Reading the interface of a minibinder for a LuxR family regulator

The target, a LuxR family two-component transcriptional regulator from Pseudomonadota: MDGRVPDGWRLNGWIAGVWTHAKTGGMATAGRMAKADRMAKADDTAKAGETAQVVPRPVLIADDHPLFRDALKLALERIGIDRPVREADRLQGAREIMEGDDVSLLLLDLHMEDSDGFSGLIGFRHDFPSVPVIVVSASDDPAVIRRAIHFGAAGFIPKSSTIAEIGTALSHVLDGDIWVPEGVSLDDGGSSDSDMTGRLNSLTPAQMRVLQAVAKGRLNKQIAYDMGISEATVKAHMTAVFRKLGVVNRTQAVLIARELQVDQQTVDDHG

The starting binder, 77 residues long: SIEDEFRELIRLYKEVQAVPETEENRKAHRLIKEEFEEFMKEASKLSEEEYANNEKLRHDYKVLYNSMKLFLDVMNQ

The predicted pose of the binder on its target:
Amino acid sequence: MDGRVPDGWRLNGWIAGVWTHAKTGGMATAGRMAKADRMAKADDTAKAGETAQVVPRPVLIADDHPLFRDALKLALERIGIDRPVREADRLQGAREIMEGDDVSLLLLDLHMEDSDGFSGLIGFRHDFPSVPVIVVSASDDPAVIRRAIHFGAAGFIPKSSTIAEIGTALSHVLDGDIWVPEGVSLDDGGSSDSDMTGRLNSLTPAQMRVLQAVAKGRLNKQIAYDMGISEATVKAHMTAVFRKLGVVNRTQAVLIARELQVDQQTVDDHG
Amino acid sequence: SIEDEFRELIRLYKEVQAVPETEENRKAHRLIKEEFEEFMKEASKLSEEEYANNEKLRHDYKVLYNSMKLFLDVMNQ
């Protein structure tokens, strides 16, 4: 258990010195992850309604990793959050909960199966302007943090944060303040995107979906199919997107749309 | 280095295993064990270079690392 590798394994000399217990127990792990967690969440909060008083508005965690979601829920409980916790593992699921429930706070991961980068944050801020959003992200890059705030996040919590830091962030945001990790300056005028942020916030949900599809390289015909609308309607949305963003063609829109994606900094950070 | 990262992950996992399982932490505790074992199983199939180029496993490492760190921090409160 202290660095031995399995017989015949060649991972290849580099793990051999540290080996693991990967094979020490049962290996029926792959199928347990998402299904039970998703369903159990909805049921737990339903039982709390017997008090008949003002029901606290729930906190929503939108993160596609059940492992981190469960650790975060445990942290919220220890901090003393006196609100039901709802969960979503996809952007669409989070949106459905936001539409059907009076959510008080959204904890939003930037990287989920149906969302990459800041497009989810921008969409939630547009459609639910009264709900504070805290971005919870594997990144702790100050530039990413500043961009999240610029796109309307009320706070930013790196996933490397301690429970004390999470508690401080929640306290500030629930009091109406903006919170970022210590050492991050928001008055750093490096936001060359400030004018663009306002333009992005002016997009309707349909226009944002079209912009996201353009960023993924989808053709107008593909976008029309995926959205269940005509190509003429897609072109109308594209025209509106170009006008609102101040661009003259699809290529310029693609360049802007790439700024909606959080870069791959987590690949190099190993921390 | 990648080797140092694996050493740290294993060290954290040993700390997690030292935490007694309770009704409160049971789900998180078991999920960490299952995900750690699956991660090590999948990583063990690869050379160091193959692992370095495997976006999914490198992401899984960070998820597992951050989850264990938060779990331990919570349990130390």

The site spans three stretches of the target: a helix bearing Trp14 and Val18, the largely helical segment from His65 to Arg78, and a loop and helix from Lys159 to Ile166. The binder meets them mainly with its first, second and fourth helices. Every structure here, and every gain, loss or tie, is a computational estimate rather than a measurement.

1. In the binder's fourth helix, Val63 touches target His65, while Asp73 contacts target Thr162 and hydrogen-bonds to the Ile163 backbone. Is binding preserved, improved, or reduced following V63H+D73V? Prediction: Greatly reduced. No reliable pose emerges. Valine cannot make aspartate's side-chain hydrogen bond, a plausible cost, though the bulkier histidine may also matter.

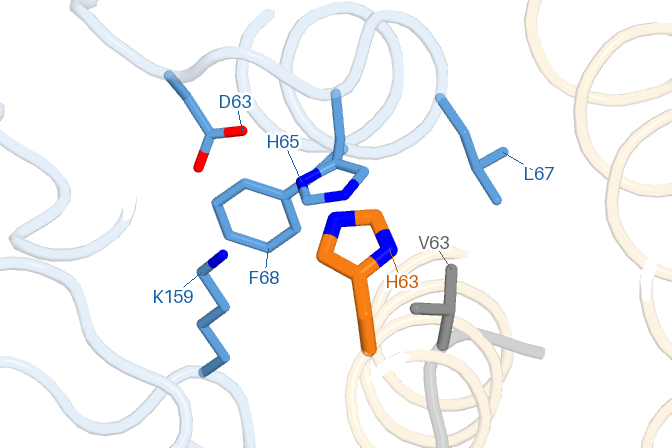
V63H near target His65, Leu67 and Phe68, with the old side chain gray, the new one orange and target residues blue. Each close-up shows one of several predicted models, with close polar atoms joined by dashes; only those that persist from model to model count as bonds in the text.

2. Binder Phe6 rests on target Trp14 and Ile15, binder Leu31 on target Pro66 and Leu67, and binder Asp73 bonds to the target backbone. Is the F6Y+L31I+D73H variant worse at binding than the running best, still the starting design? Prediction: Yes, far worse. The model cannot place it confidently. Losing Asp73 recurs, but the other edits could contribute.

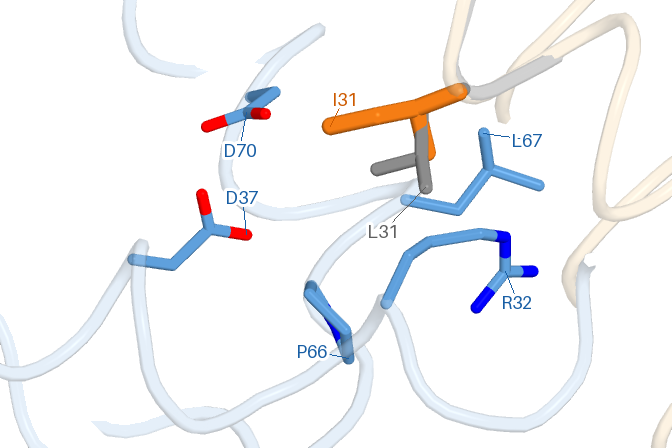
L31I on the earlier pose, near target Pro66, Leu67 and Asp70.

3. Binder Leu70 nestles among target Phe68, Ala71, Leu72, Ala75 and Ile166; binder Leu31 touches target Pro66 and Leu67, and binder Ala43 has no consistent partner. True or false: with L31V+A43L+L70Q, the binder no longer binds as well as the running best. Prediction: True, it binds far less well. Its position is uncertain. A polar amide probably suits Leu70's greasy pocket poorly, although that edit is not isolated.

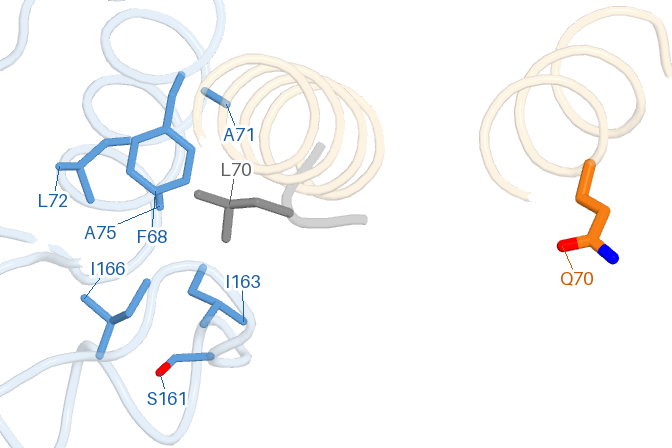
L70Q on the earlier pose, among target Phe68, Ala71, Leu72, Ala75 and Ile166.

4. Binder Arg7 leans on target Val18, binder Glu34 makes no lasting contact, and binder Leu70 fills its pocket. Is this a worse binder after R7E+E34H+L70Q than the running best is? Prediction: Yes, much worse. Again there is no trustworthy pose. L70Q has now fared badly with different companions, strengthening the inference that this pocket needs a hydrophobic occupant.

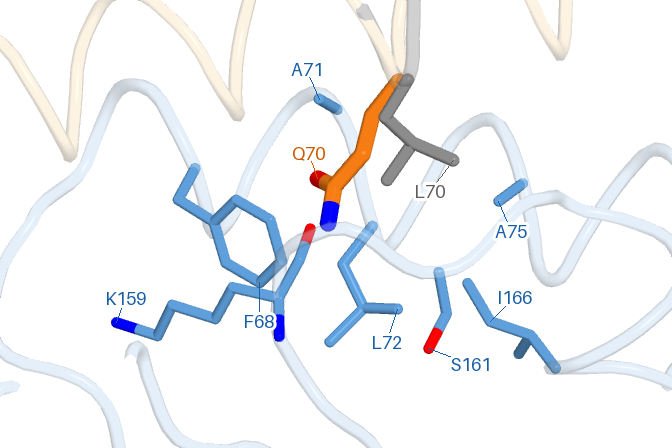
L70Q on the earlier pose, beside target Phe68, Ala71 and Ile166.

5. In the binder's first helix, Glu3 grazes target Trp14 and Val18, and Arg7 touches target Val18. Is binding preserved, improved, or reduced following E3Q+R7F? Prediction: Preserved. In a shifted pose, Gln3 settles against both residues and Phe7 reaches target His21 and Ala22. Binder Lys14 gains a hydrogen bond to the target Ala22 backbone, while binder His59 loses target His65. These changes may cancel, and the running best stands.

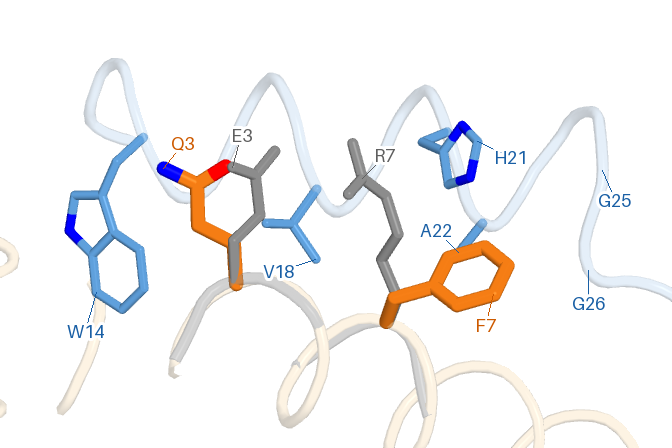
R7F and E3Q near target Trp14, Val18, His21 and Ala22, with the old binder laid onto the new pose.

6. Binder Arg7 contacts target Val18, and Lys27, in the binder's second helix, forms a salt bridge with target Asp70. Is the R7W+K27E variant worse at binding than the running best? Prediction: Yes, worse. Trp7 only brushes target Arg4, and Glu27 puts a negative charge against target Asp70. As the pose moves, binder Ile2, Phe6 and Glu48 all leave target Trp14. Charge repulsion and lost packing are both plausible causes.

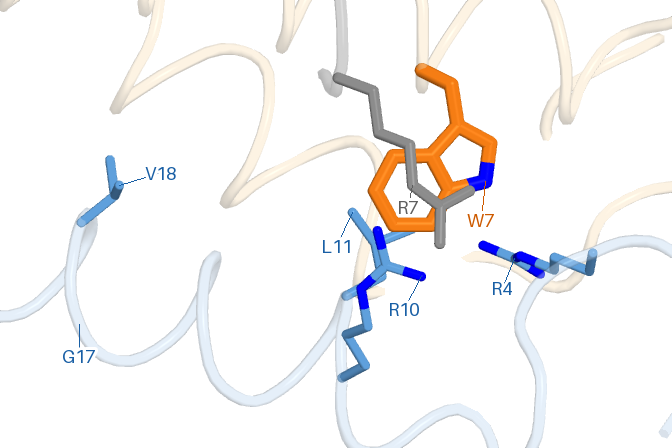
R7W near target Arg4, Leu11 and Val18.

7. Binder Glu37 and Glu38 lack stable partners, while binder Asn66 touches target Phe68 and Lys159. True or false: with E37N+E38R+N66Y, the binder no longer binds as well as the running best. Prediction: False; it binds about as well. The pose is different, with Tyr66 against target Lys159 and Ser160, and Arg38 hydrogen-bonding to the backbone of target Gly8 and Arg10. The new contacts bring no evident net gain, and the edits are not kept.

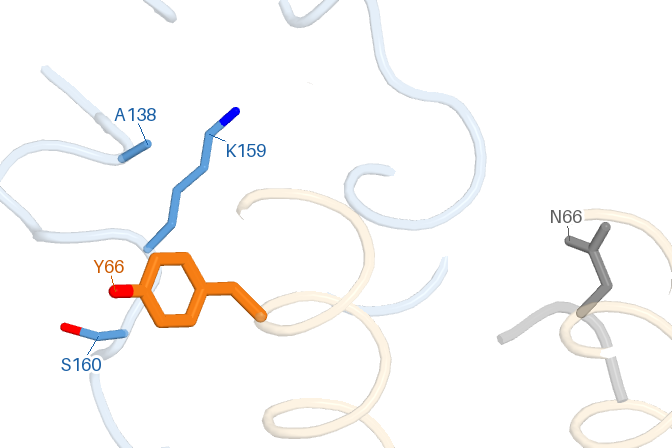
N66Y beside target Ala138, Lys159 and Ser160, with the old binder laid onto the new pose.

8. Binder Phe6 lies against target Trp14 and Ile15, and binder Asp73 against target Thr162 and Ile163. Is this a worse binder after F6W+D73R than the running best is? Prediction: Yes, far worse. No dependable pose is found. Valine, histidine and arginine at position 73 have all accompanied large losses, suggesting that the exposed backbone at the start of this target helix favors a small, negative hydrogen-bond acceptor. The larger ring at position 6 may also hurt.

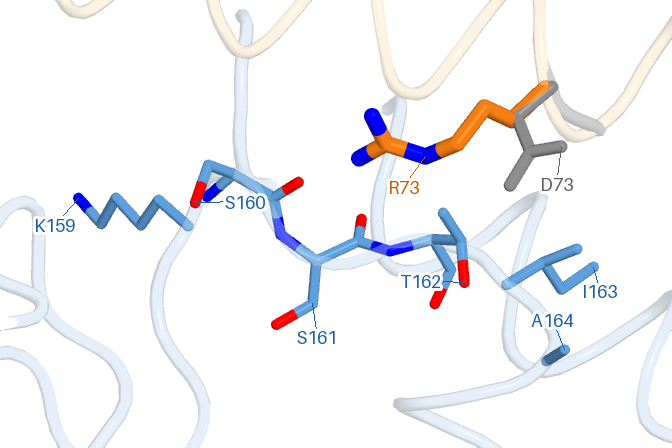
D73R on the earlier pose, near target Thr162, Ile163 and Ala164.

9. Binder Glu3 skims target Trp14 and Val18, binder Ala28 skims target Asp70, and binder Val74 contacts target Leu74, Ala75, Arg78 and Ile163. Is binding preserved, improved, or reduced following E3R+A28S+V74I? Prediction: Improved. With a shift in pose, Arg3 lies against Trp14 and Val18, Ser28 hydrogen-bonds to Asp70, and Ile74 keeps valine's partners. The added hydrogen bond and fuller packing may each help. All three edits enter the running best.

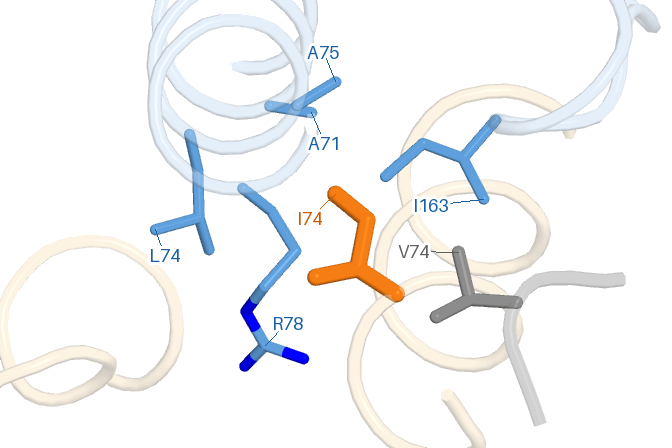
V74I among target Ala71, Leu74, Ala75, Arg78 and Ile163.

10. Binder Arg7 now touches target Val18 and Ala22, and binder Met40 touches target Trp9. Binder Ser67 sits against target Leu67 and hydrogen-bonds to the Phe68 backbone. Is the R7N+M40W+S67M variant worse at binding than the running best? Prediction: Yes, by a wide margin. The binder has no convincing placement. Methionine removes serine's hydroxyl and adds bulk in a close fit, one possible cause among these edits.

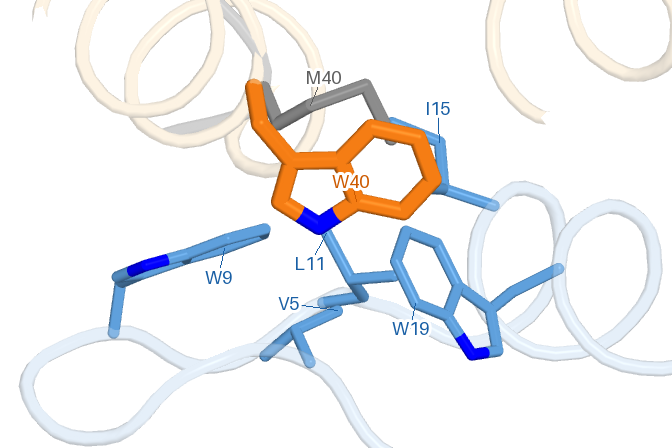
M40W on the earlier pose, near target Trp9, Ile15 and Trp19.

11. Ser47, in a binder loop, is in faint contact with target Trp14, and binder Asn66 touches target Lys159. True or false: with S47T+N66F, the binder no longer binds as well as the running best. Prediction: False; it binds better now. The pose shifts, and Phe66 spans target Ala138, Lys159 and Ser160, while Thr47 stays marginal. The ring's broader surface may help, although the similar tyrosine accompanied a tie in step 7, in another pose. Both edits carry forward.

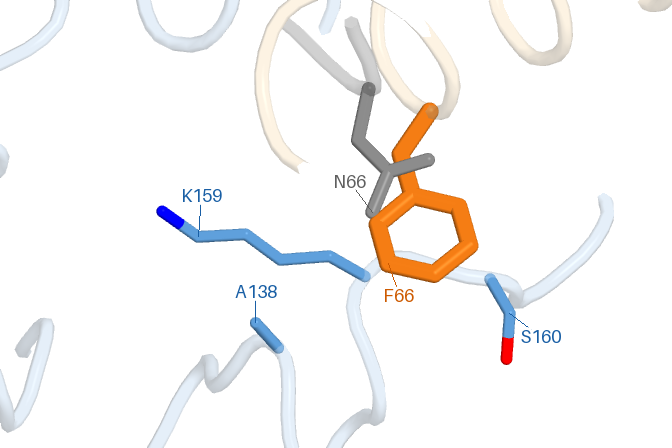
N66F against target Ala138, Lys159 and Ser160.

12. Binder Lys14 just reaches target Ala22, while binder Lys33 and Glu37 have no regular partners. Is this a worse binder after K14M+K33Q+E37F than the running best is? Prediction: No, it binds about the same. Met14 and Gln33 make no steady contact. Phe37 finds target Trp14, but the pose moves and the binder loses hydrogen bonds to target Asn12, perhaps offsetting that gain. The edits are set aside.

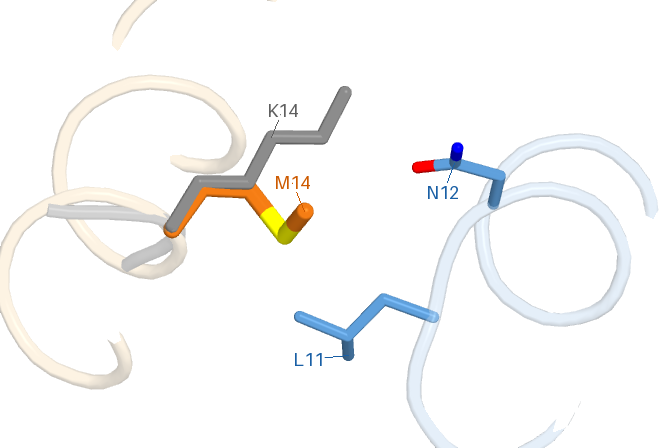
K14M with target Leu11 and Asn12, the old binder laid onto the new pose.

13. Binder Met40 now rests on target Trp19, and binder Phe66 on target Ala138, Lys159 and Ser160. Is binding preserved, improved, or reduced following M40Q+F66L? Prediction: Reduced. Both replacements keep those partners in a shifted pose, so contacts alone explain little. Glutamine may be too polar for the tryptophan face, or leucine may cover less surface than the ring.

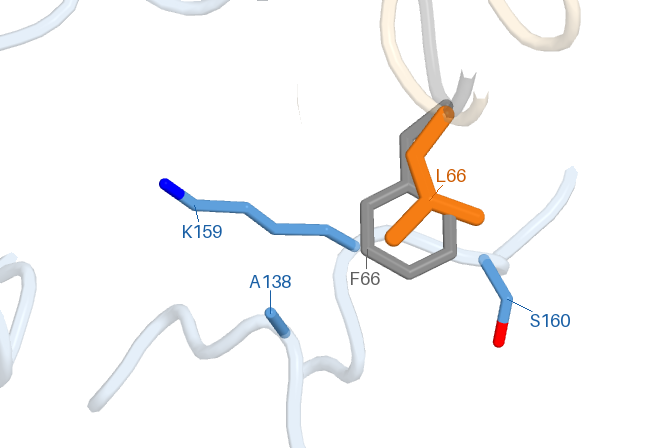
F66L beside target Ala138, Lys159 and Ser160.

14. In the binder's second helix, Glu35 touches target Leu67 and Glu38 has no steady partner. Is the E35L+E38Y variant worse at binding than the running best? Prediction: Yes, worse. Leu35 keeps the same contact and Tyr38 adds none. Elsewhere, binder Leu70 gains target Ala75 and binder Ile74 loses target Ile163. These changes do not clearly account for the decline.

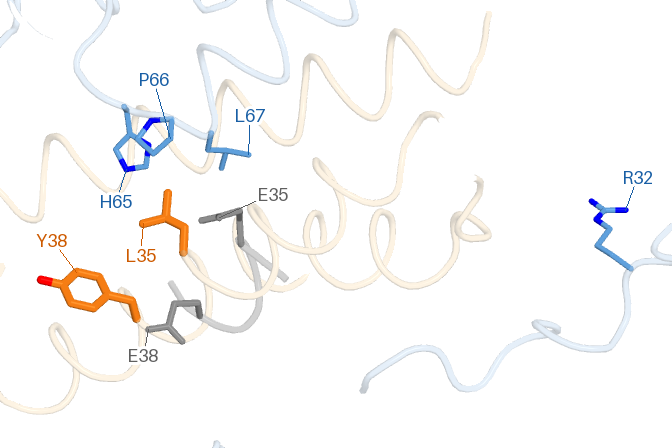
E35L and E38Y near target His65, Pro66 and Leu67.

15. Binder Ile2 and Tyr51 both touch target Trp14, and binder Asp60 hydrogen-bonds to target His65. True or false: with I2V+Y51F+D60N, the binder no longer binds as well as the running best. Prediction: False; it binds about as well. Asn60 retains the hydrogen bond, while Val2 and Phe51 lose their hold on Trp14, suggesting those contacts are dispensable. The running best is unchanged.

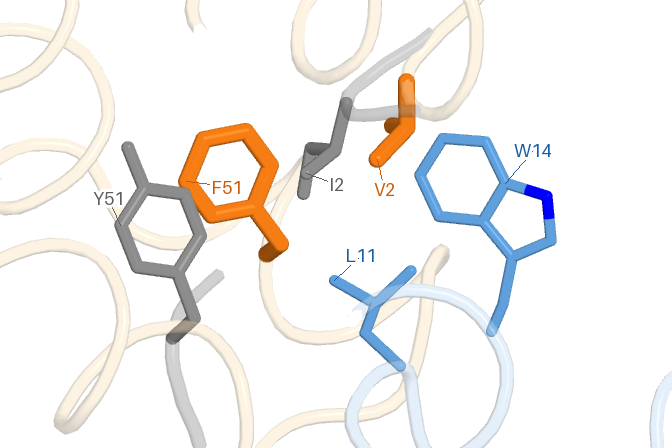
I2V and Y51F near target Leu11 and Trp14.

16. Binder Phe6 contacts target Trp14, and binder Ile32 contacts target Leu67. Is this a worse binder after F6L+I32A than the running best is? Prediction: No, it binds far better. Both smaller residues keep their partners. Binder Ser28 gains a backbone hydrogen bond to target Asp70, and binder Leu31 gains target Pro66 and Leu67. Trimming bulk may let the second helix sit closer, though neither edit is tested alone. Both are kept.

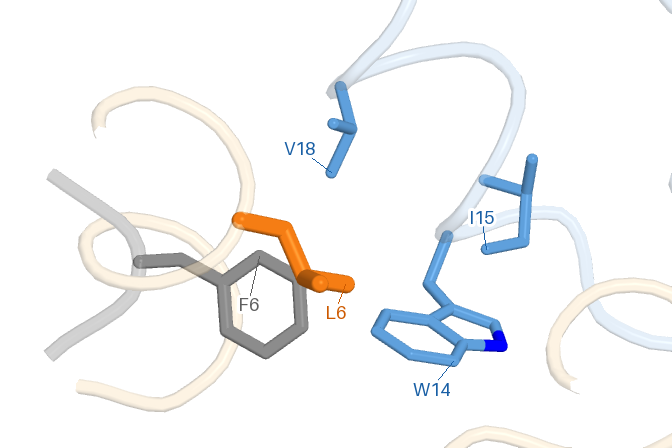
F6L near target Trp14, Ile15 and Val18.

The best design overall carries E3R+F6L+A28S+I32A+S47T+N66F+V74I. It has a confidently modelled interface and is predicted to bind far better than the starting design.

Its sequence: SIRDELRELIRLYKEVQAVPETEENRKSHRLAKEEFEEFMKEASKLTEEEYANNEKLRHDYKVLYFSMKLFLDIMNQ

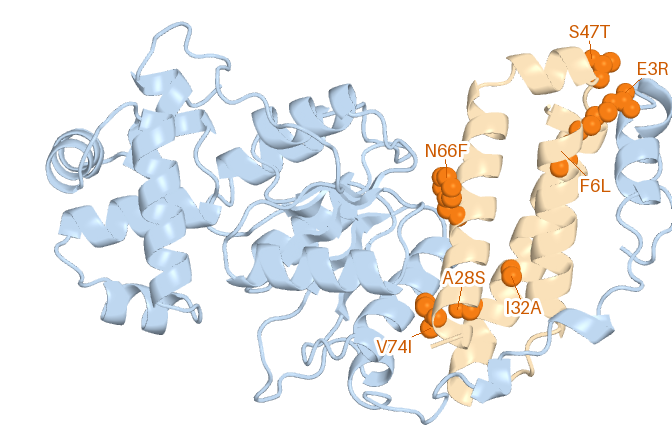
The final complex, with the target pale blue, the binder pale orange and side chains that differ from the start as orange spheres.

What does this target want? Because the edits come in groups, each preference is an inference. On the binder's fourth helix, the predictions favor hydrophobic Leu70 against target Phe68, Ala71 and Ile166, with Ile74 alongside and a phenylalanine ring at position 66 over target Lys159 and Ser160. Binder Ser67 and Asp73 supply short polar side chains that hydrogen-bond to the target backbone.

On the binder's second helix, they favor Ser28 bonding to target Asp70, and Leu31, a small Ala32 and Glu35 around target Leu67. On the first, they favor Arg3 and a moderately sized Leu6 against target Trp14.

They argue against replacing binder Asp73, making position 70 polar, enlarging positions 6 or 67, or placing a negative charge at position 27 opposite target Asp70.